# Designing a minibinder against MobC

A tryptophan sits near the end of an exposed strand in mobilization protein MobC from Brucellaceae, just before a helical region. A 66-residue minibinder is modelled against this site. All structures and outcomes here are computed predictions, not measurements.

Target: MPAQGHRKPVHSRRDKQMTFWVTAAERDRIRENAERAGVSPSAFVRGLALGKPMTAKPQGEAKELLRQLNRIGNNLQQLQRHAHMIGPSVFECLTHVYARVDAALAQWATGAVSIVLAPELITRLAHAGAVVNQLAHQANSRKPVTESDLLCALHDLTEKLLPVMR

Starting binder: DDVDDADVEERAAEAARQLIAELEGEAPDGTPEFESLTVTFEPADDDGRFLATIDVSMFFRYPASN

Co-folded model of the target and the binder:
């Protein structure tokens, strides 16, 4: 049910799945190849599906971006554990923002992204991430975290994620 | 797309490509903003095989109506 204003959603989520049989050796091969590439099996298969070669560990700006994305993801998971105490709309927002961070991690960890990173983009993302980190630490310390402050921080984070995503 | 059964990695990648194409075909007016992919393995009852599941999730942005 829409909360306010618009009758048409700006975004929609769709899911599909497929299953197939594999041997234990085939399962292990996917897991081992992902491990050699330094990514999850999910990120490994995504890289192959997009037709881009798997790369060695990222360098320079990509390495710093991945470090920031991992820190942000961890802080979002911590906030999600407190979401029921902060507010009902926060849980859904955290879930969507976390999914975006996870998708960005997968894209950049596999080397599937061709976007040239300006250092300013990483700095802006790191700043937005620091606000989220402070809120996560407040929640873990049982200090007040308002729904308004968290939603504002998540909106800012989302805006900073757009330029580093496909 | 013409990969037979040589590599399990290519079979998984082709399954993922099919799912992405189906999702994009179901949202022809939408622009994909990102997708996620999950691969899981569950043990099966016979012969020590596993059931691999490829789950693709996509978010689609639609043009604003005025």
């Amino acid at each position: 049910m829409p909360a306010q204003g618009h009758r048409k959603p700006v975004h929609s989520r769709r899911d599909k799945q497929m299953t197939f049989w594999v041997t234990a050796a085939e399962r292990d091969r996917i897991r081992e190849n992902a491990e050699r590439a330094g990514v999850s099996p999910s990120a490994f298969v995504r890289g192959l599906a997009l037709g881009k070669p798997m790369t060695a560990k990222p360098q320079g700006e990509a390495k710093e971006l991945l470090r920031q994305l991992n820190r942000i993801g961890n802080n979002l998971q911590q906030l999600q554990r407190h979401a029921h105490m902060i507010g009902p709309s926060v849980f859904e927002c955290l879930t969507h923002v976390y999914a975006r961070v996870d998708a960005a991690l997968a894209q950049w960890a596999t080397g599937a992204v061709s976007i040239v990173l300006a250092p300013e983009l990483i700095t802006r993302l790191a700043h937005a991430g620091a606000v989220v980190n402070q809120l996560a630490h407040q929640a873990n310390s049982r200090k007040p975290v308002t729904e308004s402050d968290l939603l504002c921080a998540l909106h800012d984070l989302t805006e900073k994620l757009l330029p580093v995503m496909r | 797309d013409d990969v037979d059964d040589a590599d399990v990695e290519e079979r998984a990648a082709e399954a993922a490509r099919q799912l992405i194409a189906e999702l994009e075909g179901e949202a022809p007016d939408g622009t994909p903003e990102f997708e996620s992919l999950t691969v899981t393995f569950e043990p099966a009852d016979d012969d020590g095989r596993f059931l691999a599941t490829i789950d693709v999730s996509m978010f689609f942005r639609y043009p604003a109506s005025n």

The binder's second strand pairs with the target strand bearing that tryptophan, W21, while its helix and first strand reach the target's helices. Edits always refer to the binder, and each mutant is made from the running best, initially the starting design.

## 1. Positions 9 and 37

Introduced into the running best, E9->P and L37->R produce a large predicted loss in binding. No reliable complex emerges. Binder E9 had formed a salt bridge with target R29, and L37 had rested against target S42, V45 and R46. Proline may distort the helix, and arginine may be repelled by R46.

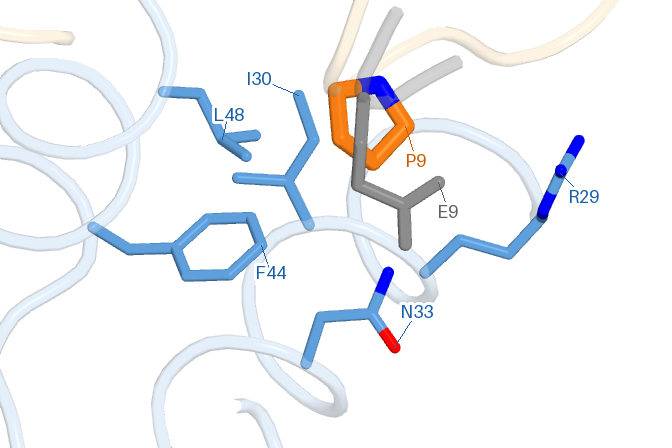
E9->P near target R29, N33, F44 and L48, with the old side chain gray, the new one orange and target residues blue. The close-ups each come from a single predicted structure, whose polar contacts are dashed; the description keeps to bonds found in a majority of the models.

## 2. Positions 34 and 37

In comparison to the running best, the binder carrying F34->L and L37->R shows a large loss of predicted affinity. Again the pose is uncertain. Binder F34 had no stable target contact, so suspicion falls on the recurring arginine, though it is never tested alone.

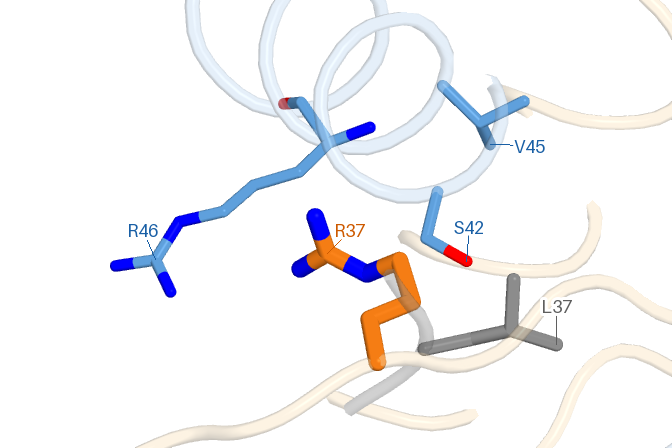
L37->R near target S42, V45 and R46.

## 3. Positions 9, 16, 23 and 27

Once E9->Q, A16->V, L23->E and A27->N are in the sequence, affinity is expected to be much lower. Glutamine keeps the hydrogen bond to target N33 but loses R29. Valine meets target A49, glutamate forms salt bridges with target R14 and K16, and asparagine bonds to R14. Meanwhile binder Q18, L19 and E22 lose contacts along the target strand, suggesting that the helix sits less well.

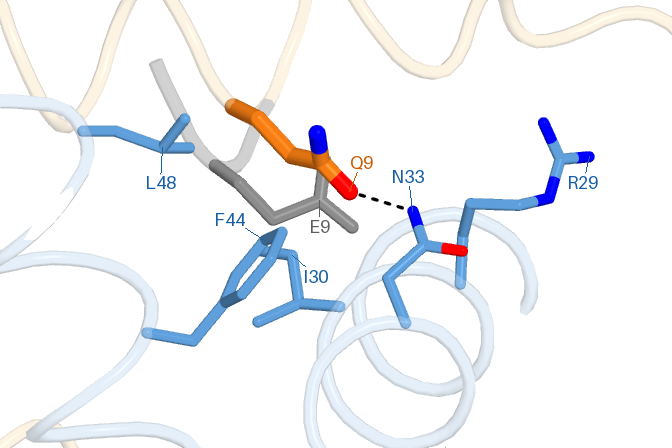
E9->Q near target R29, N33, F44 and L48.

## 4. Positions 26 and 52

For E26->S with A52->M, the predicted call is better. Serine exchanges a salt bridge with target K16 for hydrogen bonds to target R14. Methionine preserves the strand pairing and contacts with target F20 and V22, and also reaches I30, plausibly filling hydrophobic space that alanine left empty. Either edit could be responsible, and this mutant becomes the running best.

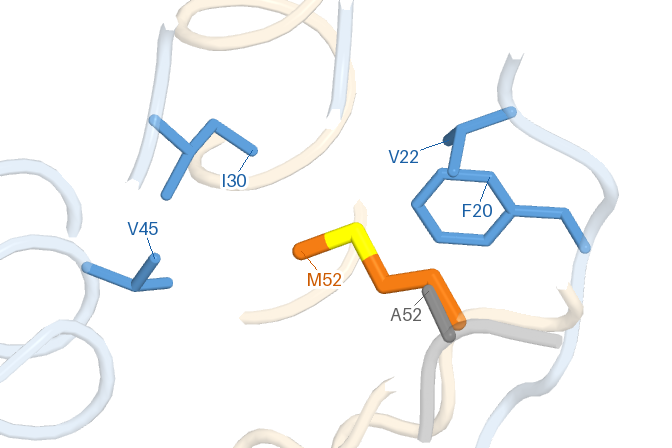
A52->M near target F20, V22, I30 and V45.

## 5. Positions 8, 13, 59 and 60

Together, V8->I, A13->K, F59->P and F60->Y produce a loss in modelled binding. Isoleucine broadens its contacts and lysine still touches target L48, but proline gives up target H11 and R13. Binder residues 60 and 62 lose their backbone bonds to target S12 and V10. Proline, which lacks an amide hydrogen, probably frays this end of the sheet.

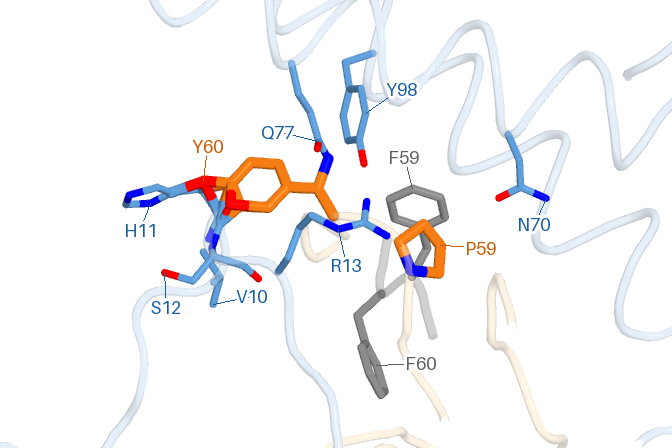
F60->Y and F59->P near target V10, H11, S12 and R13, with the old binder laid onto the new pose.

## 6. Positions 44 and 50

Compared with the running best, the binder carrying A44->G and F50->Y shows essentially no change in predicted affinity. Glycine nearly loses touch with target W21. Tyrosine retains phenylalanine's contacts with target A24 and R27, and adds a hydrogen bond to R27. The effects may be small or may cancel, and neither edit is kept.

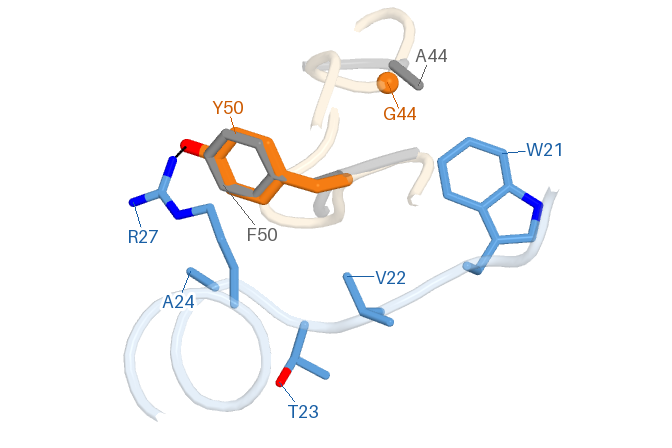
F50->Y and A44->G near target W21, A24 and R27.

## 7. Positions 6, 50, 57 and 61

With A6->L, F50->Y, S57->T and R61->T in place, affinity is expected to be about the same. Leucine makes no lasting contact, T57 leans against target R13, and T61 gains a hydrogen bond to target H11. Tyrosine again bonds to target R27. Such exposed bonds may gain little over bonds to water, and the running best stands.

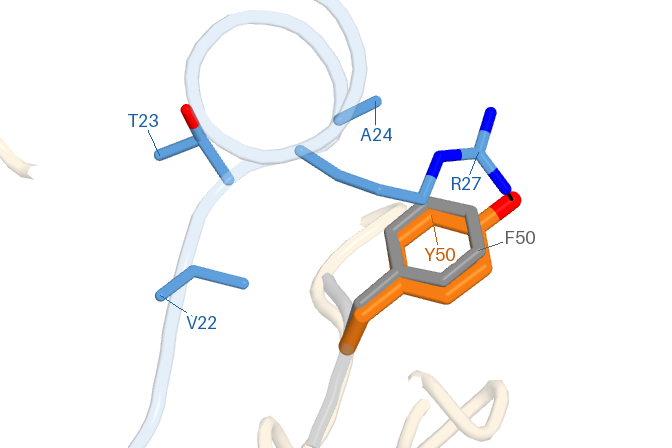
F50->Y near target A24 and R27, with the old binder laid onto the new pose.

## 8. Positions 8, 19, 48 and 61

For V8->R, L19->P, G48->M and R61->D, the predicted call is far worse. No dependable pose remains. Binder V8 had touched target E26 and I30, and L19 had covered target K16, Q17 and M18. A mid-helix proline and a charge beside I30 are both plausible causes.

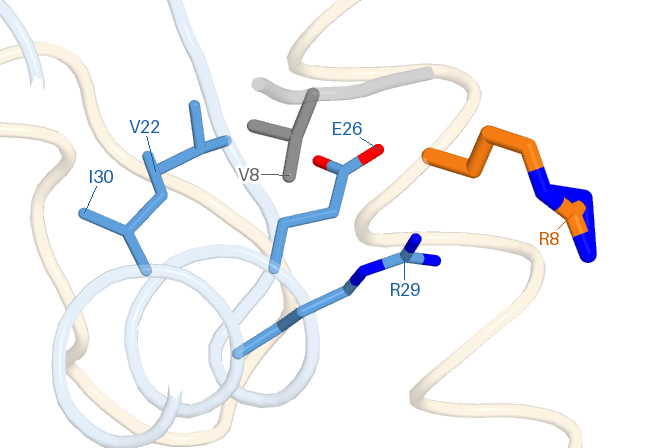
V8->R near target E26, R29 and I30, with the mutant laid onto the earlier pose.

## 9. Positions 9, 37, 50 and 52

Introduced together, E9->D, L37->S, F50->M and M52->I produce a predicted loss in binding. Aspartate loses target R29 and L48, serine loses target V45, and isoleucine no longer reaches target I30. M50 retains the old contacts. Shorter side chains appear to leave the target's hydrophobic surface less well covered.

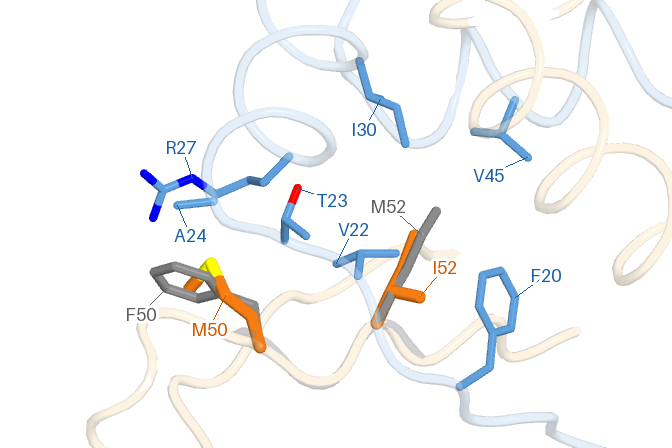
M52->I and F50->M near target F20, V22, R27 and I30.

## 10. Positions 49, 52, 56 and 61

Against the running best, the binder carrying R49->I, M52->K, V56->M and R61->N shows a large loss of modelled affinity. The complex cannot be placed with confidence. All these positions lie in the pairing strand, and lysine is a likely culprit, since it would bury a charge among target F20, V22 and I30.

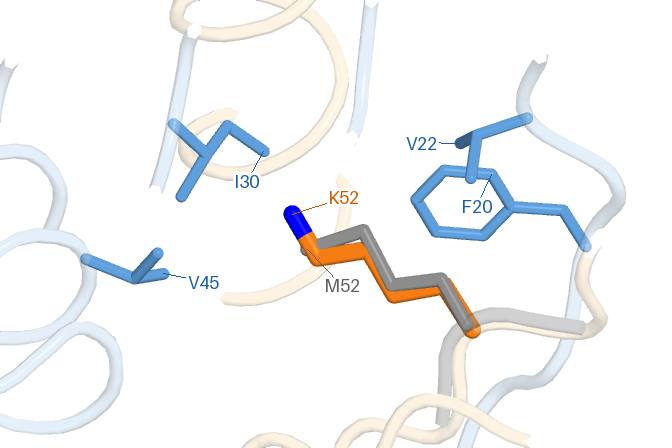
M52->K near target F20, V22 and I30, with the mutant laid onto the earlier pose.

## 11. Positions 2, 11, 12 and 37

Once D2->I, R11->Y, A12->V and L37->F are present, predicted affinity is essentially unchanged. Isoleucine makes no stable contact. Tyrosine trades a salt bridge with target E26 for contact with target F20, which valine also reaches while retaining target V45. Phenylalanine covers target V45 and R46 as leucine did, suggesting room for either hydrophobic residue. None is carried forward.

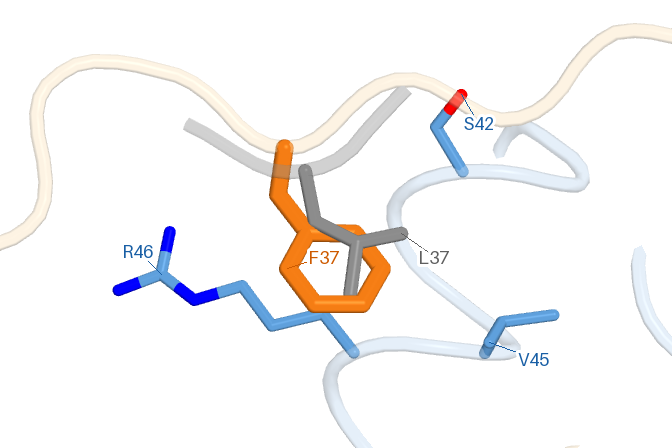
L37->F near target S42, V45 and R46, with the old binder laid onto the new pose.

## 12. Positions 12 and 53

For A12->L with T53->V, the predicted call is far worse. Leucine touches target F20 and I30 instead of V45, and binder E9 loses its salt bridge with target R29, hinting that a residue larger than valine displaces the helix. V53 also forfeits threonine's hydrogen bond to target T19, so the blame cannot be assigned.

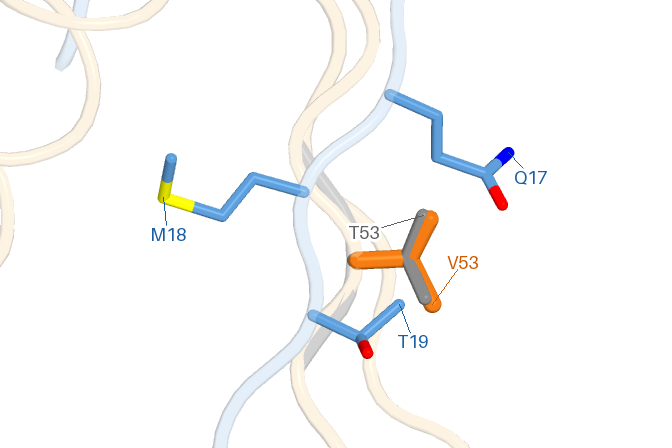
T53->V near target Q17, M18 and T19.

## 13. Positions 26, 29, 50 and 56

In the running best, S26->E, D29->Y, F50->Y and V56->R produce a loss in computed binding. Glutamate returns to target K16, abandoning the bonds to target R14. Y29 makes no stable contact, while Y50 bonds to target R27. Arginine keeps the strand pairing but approaches target R46, and repulsion may explain why binder F34 loses R46 and L50.

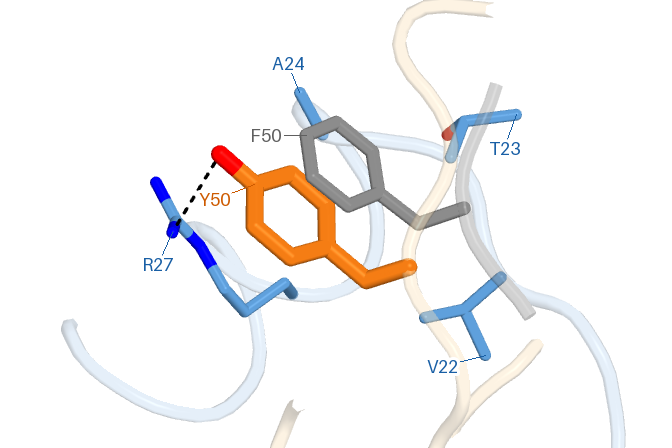
F50->Y near target V22, A24 and R27.

## 14. Positions 9, 25, 50 and 51

Relative to the running best, the binder carrying E9->F, G25->A, F50->Y and L51->R shows a gain in predicted affinity. Phenylalanine gives up the salt bridge and hydrogen bond but nestles among target R29, I30, N33, F44, L48, D102 and A106. Binder R17 gains a bond to the backbone of target T110.

A25 makes no stable contact, R51 keeps leucine's contacts with target T19 and W21, and Y50 bonds to target R27 as in earlier mutants. The ring filling a partly hydrophobic pocket is the likeliest explanation, although it is not isolated. This mutant becomes the running best.

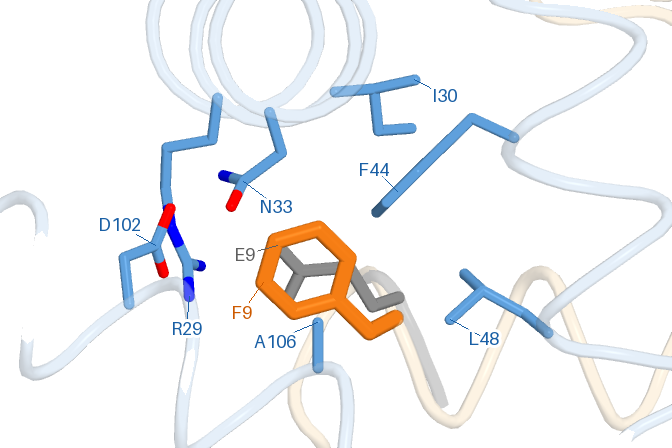
E9->F near target I30, F44, L48, D102 and A106, with the old binder laid onto the new pose.

## 15. Positions 34 and 57

With F34->I and S57->T in the sequence, affinity is expected to be about unchanged. Isoleucine preserves contact with target R46 and L50, and threonine only grazes target R14 and D15. Contacts with target A106 and T110 disappear at little apparent cost. The edits are not retained.

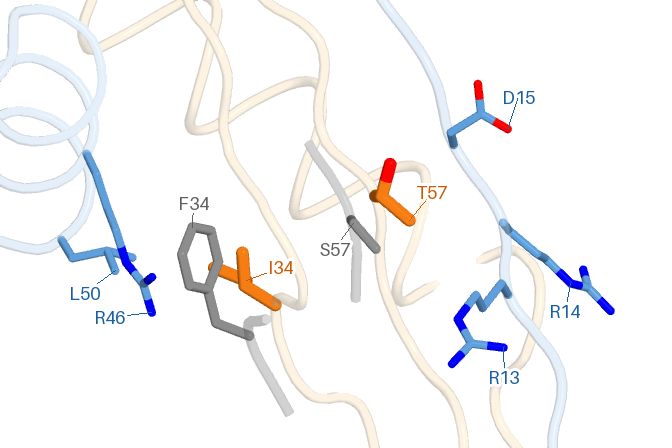
F34->I and S57->T near target R14, D15, R46 and L50.

## 16. Positions 39, 54, 56 and 58

For V39->S, I54->Q, V56->Q and M58->W, the predicted call is far worse. No credible pose is found. Binder V39 had lain against target S42 and V45, and I54 against target F20, while residues 54, 56 and 58 paired with the target's backbone. Polar replacements probably weaken both the hydrophobic packing and the sheet.

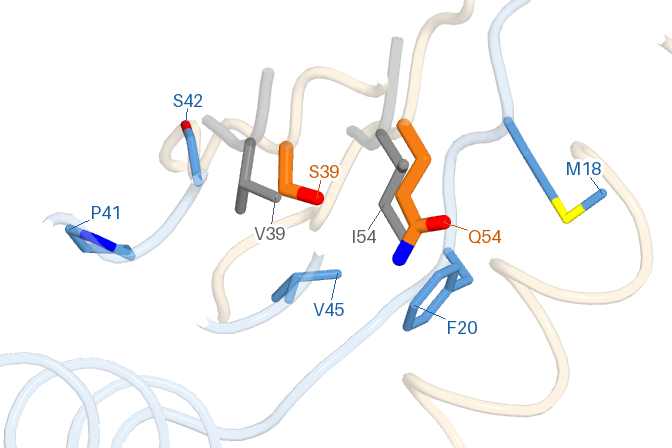
I54->Q and V39->S near target M18, F20, S42 and V45, with the mutant laid onto the earlier pose.

## What the predictions favor

The best design is mutant 14, which carries E9->F, G25->A, E26->S, F50->Y, L51->R and A52->M and is predicted to bind far better than the start.

Final binder: DDVDDADVFERAAEAARQLIAELEASAPDGTPEFESLTVTFEPADDDGRYRMTIDVSMFFRYPASN

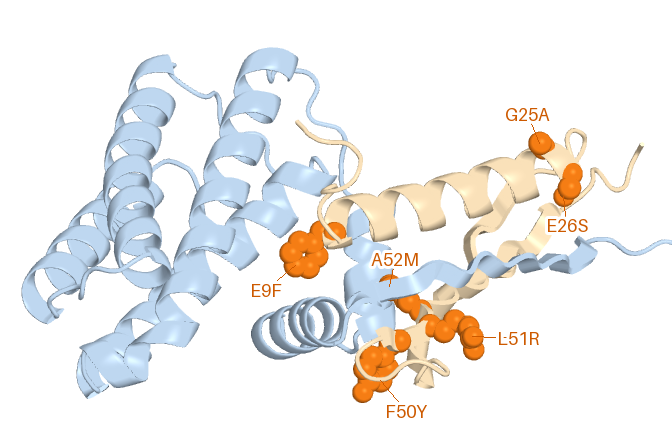
The whole final complex, with the target pale blue, the binder pale orange and side chains that differ from the start as orange spheres.

Because edits came in groups, individual preferences remain inferences. The predictions favor an unbroken strand, from binder positions 50 to 62, paired with target V22 through V10. Along it they favor an aromatic residue at 50, methionine at 52 reaching target I30, threonine at 53 and hydrophobic residues at 54 and 56.

In the binder's helix, they favor phenylalanine at 9 beside target F44 and L48, a small residue at 12 and serine at 26 near target R14. Binder positions 34, 37 and 39 suit hydrophobic side chains facing target S42, V45, R46 and L50.

The models argue against proline in the helix or pairing strand, buried charge at 52 and arginine near target R46. Extra surface hydrogen bonds or salt bridges offer little predicted benefit unless packing and strand pairing are preserved.